# Side-chain requirements of a minibinder against phosphoribosylpyrophosphate synthetase

The starting design is a helical, 93-residue minibinder that lays its fourth helix across phosphoribosylpyrophosphate synthetase from Marinilabiliaceae.

Target sequence: MDTLSEAINTLIKEGFDENFRATEECVEALSSKKKYAPDALTIVKSYRFEGPTDPADEMVCFAIKANDGIKGTLVMSFNSEHSQAIETIQKIPGRI

Starting design: HKRLISKRTLRRWRRNVRFIKRFMKKNGMGFLLDLAYDMFYYIEKKKDYEIAYEYADTFEKLLNARVGKSKDKKAKRALDLLVRMKYHVQQYQ

Co-folded model of the target and the binder:
């Protein structure tokens, strides 16, 4: 997968079709409107896409599975302009 | 308390939007130009990231429907830049 869009489209075909968003306090599923504590989610895999001209444009796409069986993607930028959502995402356990 | 997208980022994104607009003009997608303008207007001038995200989401869905399966390098780049801006803006809500 060469681009962020390709990764998202591939993950949707694999059943990761929910759109998750991290807030200061929780992770929200935008389609269902459900809210999840970070420990109710698992990062199954991730794809990192470096910024084409500036490292600050780096994007990461996380494939996430919730404890209720819902699967989705969480896409974010790891730049210095957004520390609160990053802190929430860092609390999400990885599958090891 | 409102967090703002930096001037450095906005300069890069202005170039991104120019690339996307040029690509769309050359490929018969001129009907999407207003969405590109409105998305960036709300990012840069209004700094209304909730409205900007709504425009970006609509724009991404329409562009992805037209070029999401394309193997053309410029099509892939246009969609990639738009998707990156969309999700970056989402974090500012």
């Amino acid at each position: 997968m060469d681009t962020l869009s390709e990764a998202i489209n591939t993950l949707i075909k694999e059943g990761f079709d929910e759109n998750f968003r991290a807030t200061e306090e929780c992770v929200e599923a935008l389609s269902s409107k459900k809210k999840y504590a970070p420990d109710a989610l698992t990062i199954v895999k991730s794809y990192r896409f470096e910024g084409p001209t500036d490292p600050a444009d780096e994007m990461v796409c996380f494939a996430i599975k919730a404890n209720d069986g819902i699967k989705g993607t969480l896409v974010m930028s790891f730049n210095s302009e957004h520390s609160q959502a990053i802190e929430t995402i860092q609390k999400i356990p990885g599958r090891i | 308390h409102k967090r703002l997208i930096s001037k450095r980022t906005l300069r890069r994104w202005r170039r991104n939007v120019r690339f996307i607009k040029r690509f769309m003009k050359k490929n018969g997608m001129g009907f999407l130009l207003d969405l590109a303008y409105d998305m960036f207007y709300y990012i840069e001038k209004k700094k209304d990231y909730e409205i900007a995200y709504e425009y970006a989401d609509t724009f991404e869905k329409l562009l992805n429907a037209r070029v999401g399966k394309s193997k053309d390098k410029k099509a892939k780049r246009a969609l990639d830049l738009l998707v990156r801006m969309k999700y970056h803006v989402q974090q500012y809500q």

Residues belong to the binder unless assigned to the target. Early in helix 4, Lys76, Leu79, Asp80 and Val83 meet the target's N-terminal segment. Arg84 and Tyr87 reach the target's strands, while Gln91 and Tyr92 rest against the loop bearing target His82. Helix 1 offers Arg8 and Arg12 to an acidic target loop containing Asp54 and Asp57.

All structures and binding outcomes here are computed predictions, untested by experiment.

## 1. R12I+D80F

Arg12 forms salt bridges with target Asp54 and Asp57, while Asp80 touches target Thr3 and hydrogen-bonds to the backbone of target Leu4. The predicted effect of R12I+D80F on binding is strongly unfavorable, and no reliable binding mode emerges. Both mutations replace polar contacts with hydrophobic side chains, so either could be responsible.

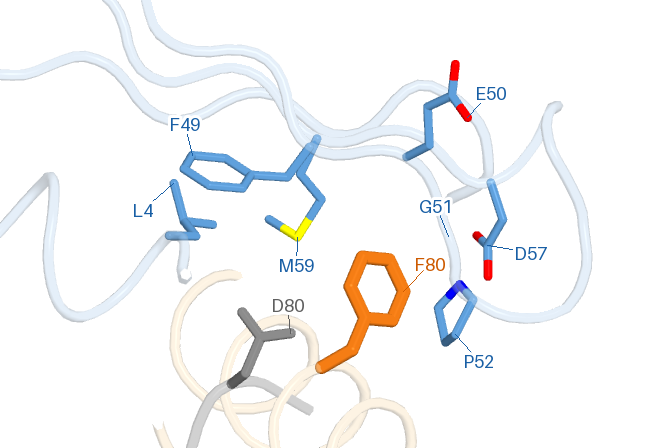
D80F near target Leu4, Phe49 and Met59, with the old side chain gray, the new one orange and target residues blue. Each close-up shows one of several predicted models, with close polar atoms joined by dashes; the discussion ignores those that don't recur across predictions.

## 2. K76E

Lys76, in helix 4, pairs with target Asp2 and Glu6. K76E is expected to weaken binding relative to the starting design. Glutamate finds no lasting partner, and new hydrogen bonds from Gln90 and Gln91 do not compensate. This acidic patch probably prefers a positive neighbor.

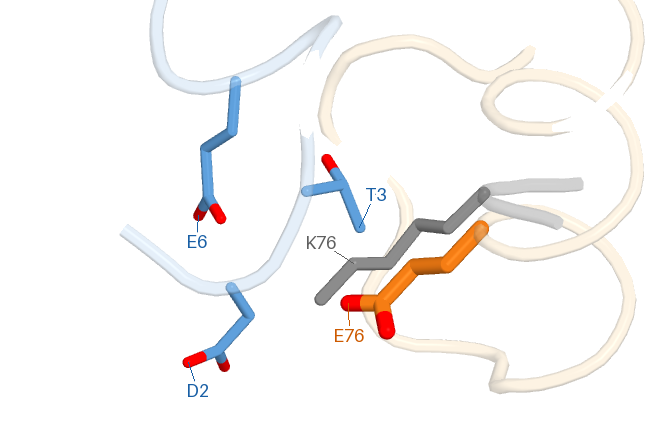
K76E beside target Asp2, Thr3 and Glu6.

## 3. D80L

D80L alters only the aspartate that bonds to the backbone of target Leu4. The computed outcome is a greatly destabilized complex with no dependable placement. Backbone amides are exposed where the target's first helix begins, and leucine's inability to accept their hydrogen bonds is a likely cause.

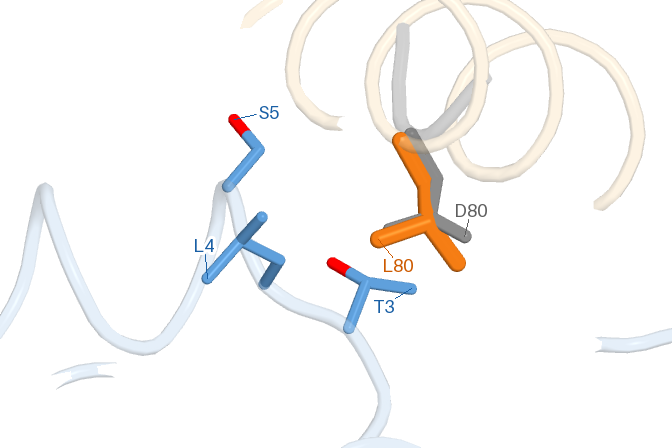
D80L overlaid on the earlier pose, near target Thr3, Leu4 and Ser5.

## 4. D80I+Q91K

This design replaces the same aspartate along with Gln91, which touches target Met76 and His82 and bonds to the backbone of target Ser77. In the model, the pair appears to impair binding severely, leaving the binder's position uncertain. Isoleucine cannot supply aspartate's hydrogen bond, and the lysine's share of the loss is unknown.

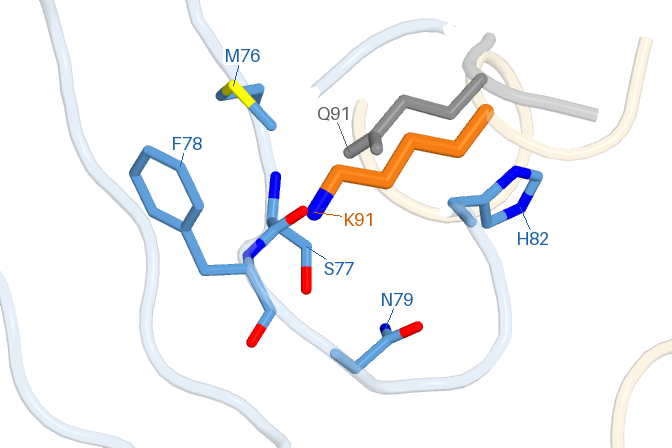
Q91K overlaid on the earlier pose, near target Met76, Ser77 and His82.

## 5. R8K+R84Y

Arg8 pairs with target Asp54, and Arg84 bonds to the target backbone at Phe49, Glu50 and Asp57. The predicted effect of R8K+R84Y is roughly neutral, and the starting design is retained. Lys8 loses the salt bridge, but Tyr84 keeps the bond to target Asp57 and lies against target Gly51, Pro52 and Met59. New contacts from Tyr53, Arg77 and Leu81 may offset backbone bonds lost by Asp80 and Gln91.

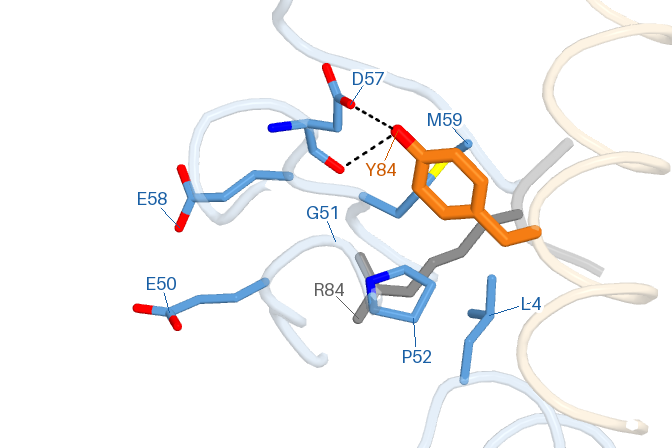
R84Y among target Gly51, Pro52, Asp57 and Met59.

## 6. R84V+Q90W

Here the backbone-binding Arg84 changes together with Gln90, which rests on target Arg21. The expectation is weaker binding. Trp90 spreads over target Asn19, Arg21 and Leu30, while Val84 touches target Asp57 and Met59 without hydrogen bonding. The lost backbone bonds plausibly outweigh the added packing.

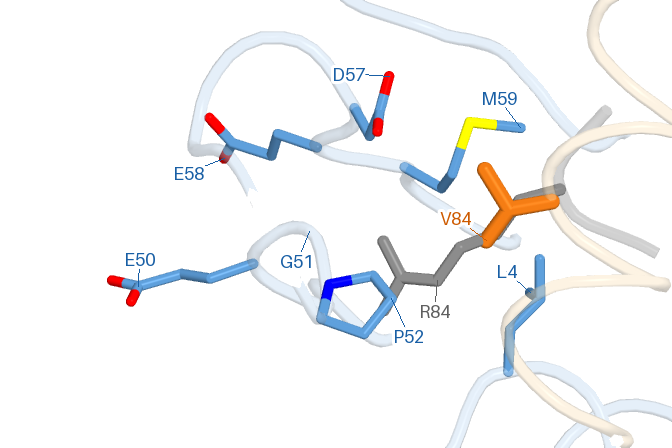
R84V near target Pro52, Asp57 and Met59.

## 7. D80W+R84Y

Aromatic rings replace Asp80 and Arg84, both of which bond to the target backbone. The modelled complex is greatly destabilized and has no well-defined arrangement. Because Tyr84 is tolerated in design 5, suspicion falls on the bulky tryptophan at the start of the target helix.

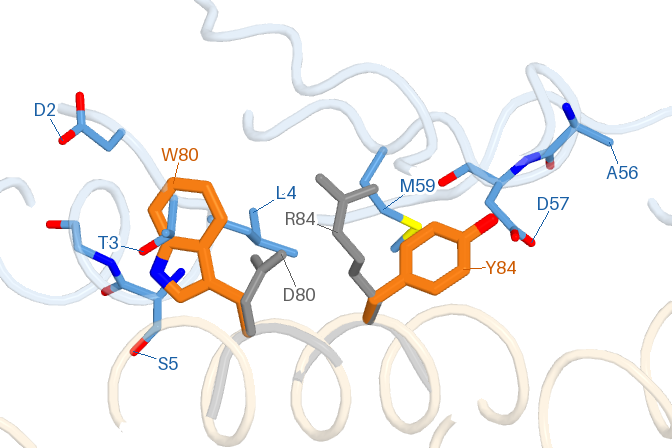
D80W+R84Y overlaid on the earlier pose, near target Thr3, Leu4, Asp57 and Met59.

## 8. L79N+Q90E

Leu79 lies against target Ser5, and Gln90 against target Arg21. L79N+Q90E appears to have little effect on predicted binding and is not kept. Glu90 gains a salt bridge to target Arg21, whereas Asn79 only grazes the target, so gain and loss may cancel.

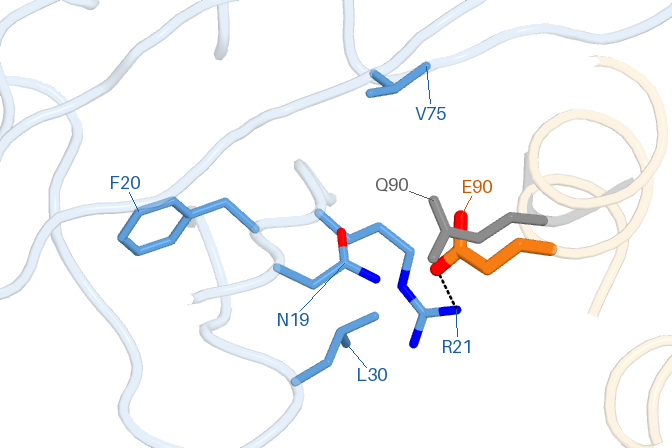
Q90E beside target Asn19, Arg21 and Leu30.

## 9. T9H

Thr9, in helix 1, has no persistent target contact. The predicted effect of T9H is favorable, making this the best design so far. His9 hydrogen-bonds to target Asp57, Val83 gains contact with target Ser5, and Arg12 releases target Asp54. Histidine's longer reach toward the acidic loop may explain the gain.

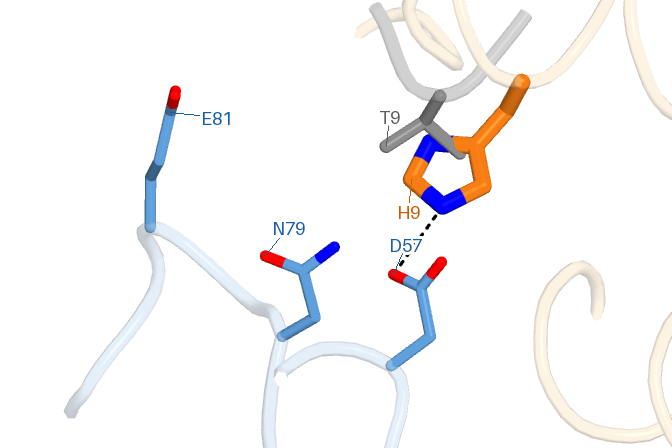
T9H near target Asp57, Asn79 and Glu81.

## 10. E60W+V83T

Glu60, in helix 3, has no regular target partner, while Val83 sits against target Leu4 and Ser5. E60W+V83T is expected to strengthen binding, and both mutations are carried forward. Trp60 now covers target Ile8, and Thr83 preserves valine's contacts. The added hydrophobic contact is a plausible cause, although neither mutation is tested alone.

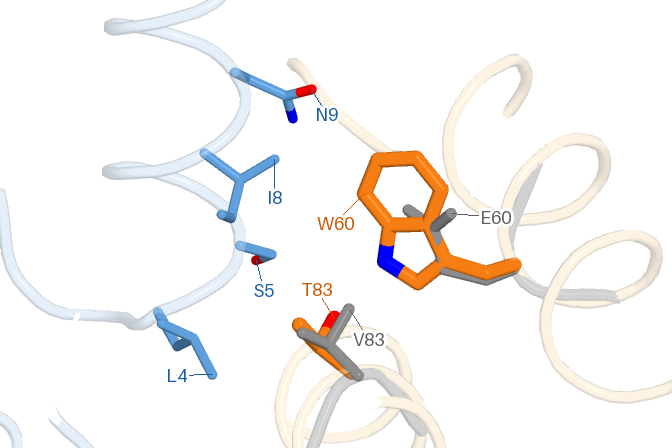
E60W+V83T beside target Leu4, Ser5, Ile8 and Asn9.

## 11. H9T

H9T restores threonine in place of the histidine bonded to target Asp57. The computed stability of the complex is about unchanged, and His9 stays. Thr9 merely brushes target Glu81, suggesting that the histidine's bond is dispensable once Trp60 and Thr83 are present.

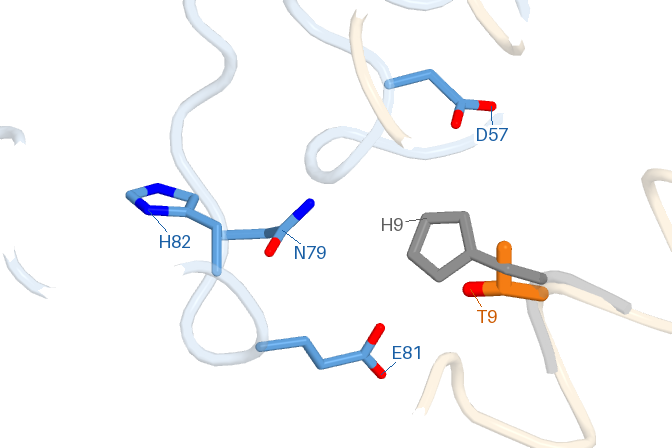
H9T near target Asp57, Glu81 and His82.

## 12. R8Q+N64I

Arg8 pairs with target Asp54, and Asn64, in helix 3, hydrogen-bonds to target Asn9. R8Q+N64I appears to impair modelled binding severely. Gln8 scarcely reaches its former partner, and Ile64 retains only packing. Since design 5 tolerates losing the same salt bridge, Asn64's bond may matter more, though this is not isolated.

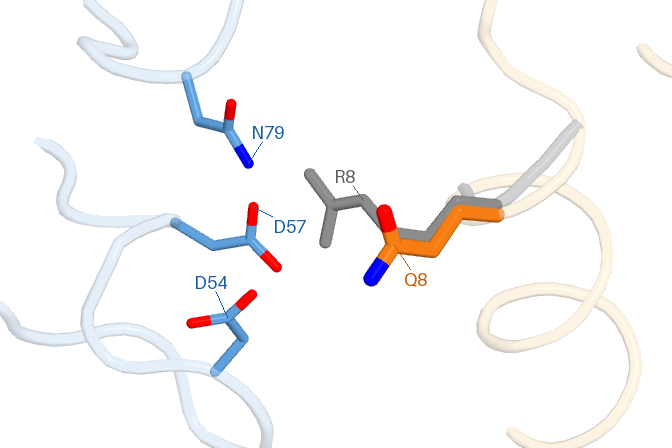
R8Q near target Asp54, Asp57 and Asn79.

## 13. L79I+L81V+Y87D

In helix 4, Leu79 touches target Ser5, Leu81 grazes target Pro52, and Tyr87 covers target Ile8 and Val75. The predicted effect of replacing all three is strongly unfavorable, with no credible docking. Putting charged aspartate against a hydrophobic patch seems more damaging than the two conservative mutations.

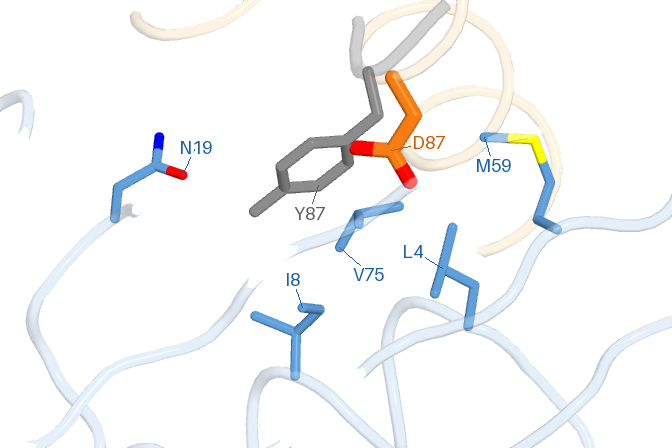
Y87D overlaid on the earlier pose, near target Ile8, Met59 and Val75.

## 14. R3P+D80N+H88Y

Arg3, in the N-terminal loop, bonds to the backbone of target Glu81, Asp80 bonds to that of target Leu4, and His88 hardly reaches target Met59. The combination is expected to strengthen binding and becomes the best design so far. Asn80 bonds to the backbones of target Leu4 and Ser5, Tyr88 meets target Met59 and Ser77, and Pro3 rests on target His82. Together these gains may outweigh losses such as Lys76's bridge to target Asp2.

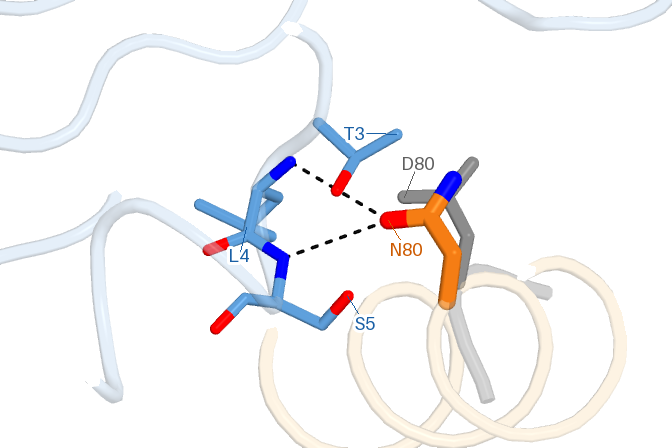
D80N beside target Thr3, Leu4 and Ser5.

## 15. Y53L+L79Q+R84P

Tyr53, in helix 3, bonds to target Asn19, Leu79 touches target Ser5, and Arg84 bonds to the backbone of target Asp57. The computed outcome of these mutations is a greatly destabilized complex of uncertain geometry. Proline may distort helix 4 as well as remove arginine's bond, but the other two could contribute.

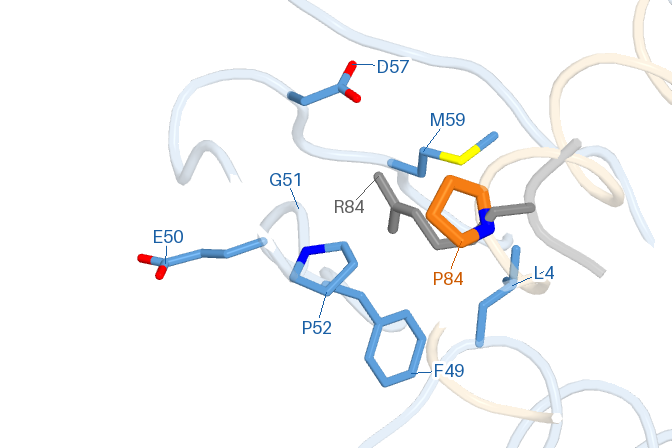
R84P overlaid on the earlier pose, near target Pro52, Asp57 and Met59.

## 16. R12E+E44D

Arg12 touches target Thr53 and pairs with target Asp57, while Glu44, in helix 2, makes no sustained target contact. R12E+E44D appears to improve predicted binding, and both mutations are kept. Glu12 still touches target Thr53 but brings a like charge near target Asp57, and Asp44 gains no partner. The contacts do not explain this result.

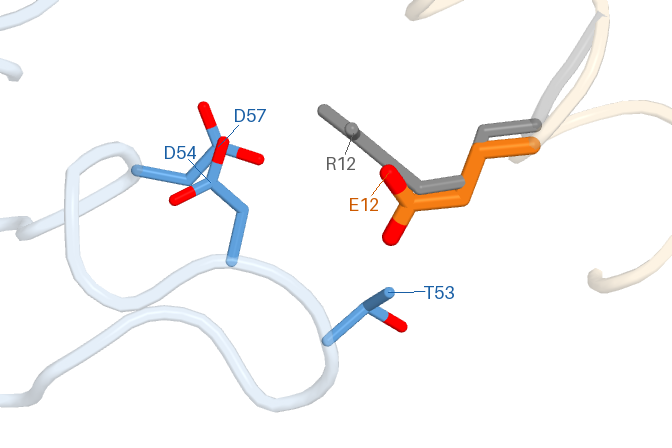
R12E beside target Thr53, Asp54 and Asp57.

## 17. R84F+Y92H

Arg84 contacts target Leu4, Pro52 and Met59 and bonds to the backbone of target Asp57. Tyr92 bonds to the backbone of target Glu81 and lies against target His82. The predicted effect of R84F+Y92H is strongly unfavorable. Phe84 packs broadly without hydrogen bonding, His92 only skims target His82, and Asn80, Gln90 and Gln91 also lose bonds. Packing seems a poor substitute for this polar network.

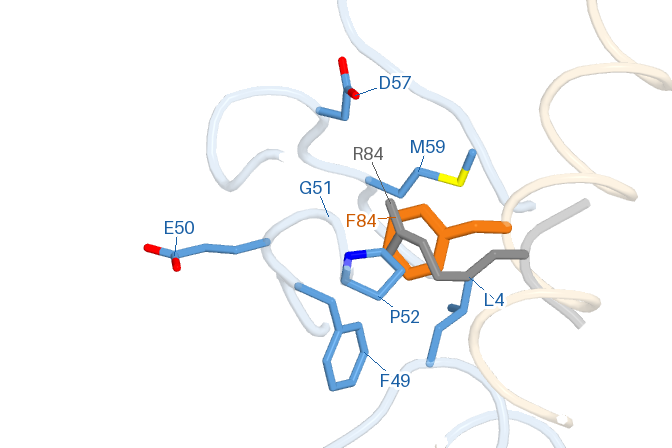
R84F among target Leu4, Phe49, Pro52 and Met59.

## 18. R8K+E12I+Y87W

Arg8 now bridges target Asp54 and Asp57, Glu12 touches target Thr53, and Tyr87 covers target Ile8 and Val75. These mutations are expected to weaken binding. Ile12 and Trp87 keep the same packing partners, but Lys8 pairs only with target Asp54, leaving target Asp57 to Arg84, and Gln90 loses its bond to target Arg21. Lysine's shorter reach or tryptophan's bulk may be responsible.

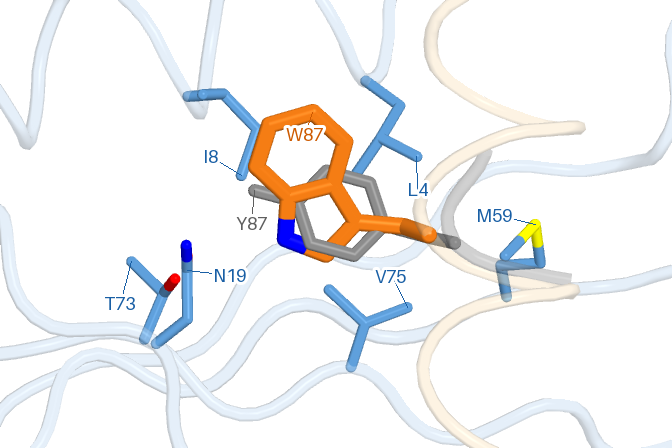
Y87W near target Ile8, Thr73 and Val75.

## 19. R8D+H9W+R84V

Arg8, His9 and Arg84 all make polar contacts with target Asp57. In the model, R8D+H9W+R84V appears to impair binding severely. Asp8 disengages, Trp9 simply leans on target Asp57, and Val84 touches target Pro52 and Met59. Losing these bonds while adding negative charge near the acidic loop is the likely cause.

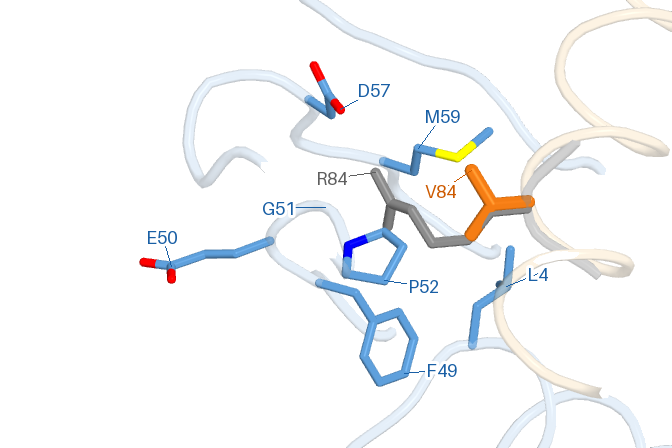
R84V near target Pro52, Asp57 and Met59.

## The final design and the target's preferences

Design 16 is the best overall and is predicted to bind far better than the start. It carries R3P+T9H+R12E+E44D+E60W+D80N+V83T+H88Y.

Final design: HKPLISKRHLREWRRNVRFIKRFMKKNGMGFLLDLAYDMFYYIDKKKDYEIAYEYADTFWKLLNARVGKSKDKKAKRALNLLTRMKYYVQQYQ

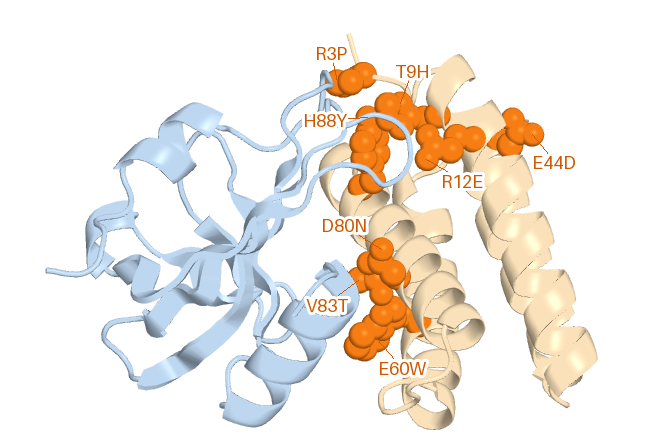
The final complex, with the target pale blue, the binder pale orange and side chains that differ from the start as orange spheres.

The predictions favor an interface carried by helix 4, with hydrogen bonds to exposed target backbone. Position 80 suits a small polar residue, asparagine or aspartate, at the start of the target helix. Position 84 suits a long donor that reaches the backbone of target Asp57, namely arginine or, in one combination, tyrosine. Gln91 and Tyr92 hold the region around target His82, Tyr87 and Trp60 provide aromatic cover for target Ile8, and Tyr88 rests on target Ser77.

At the edges, the predictions favor a positive Lys76 near target Glu6 and, less certainly, Asn64 opposite target Asn9 and Arg8 at the acidic loop, although Glu12 shows that charge matching is an incomplete guide. They disfavor hydrophobic residues at 80 and a negative charge at 76. On the evidence of combined mutations only, they also disfavor valine, phenylalanine or proline at 84 and aspartate at 87.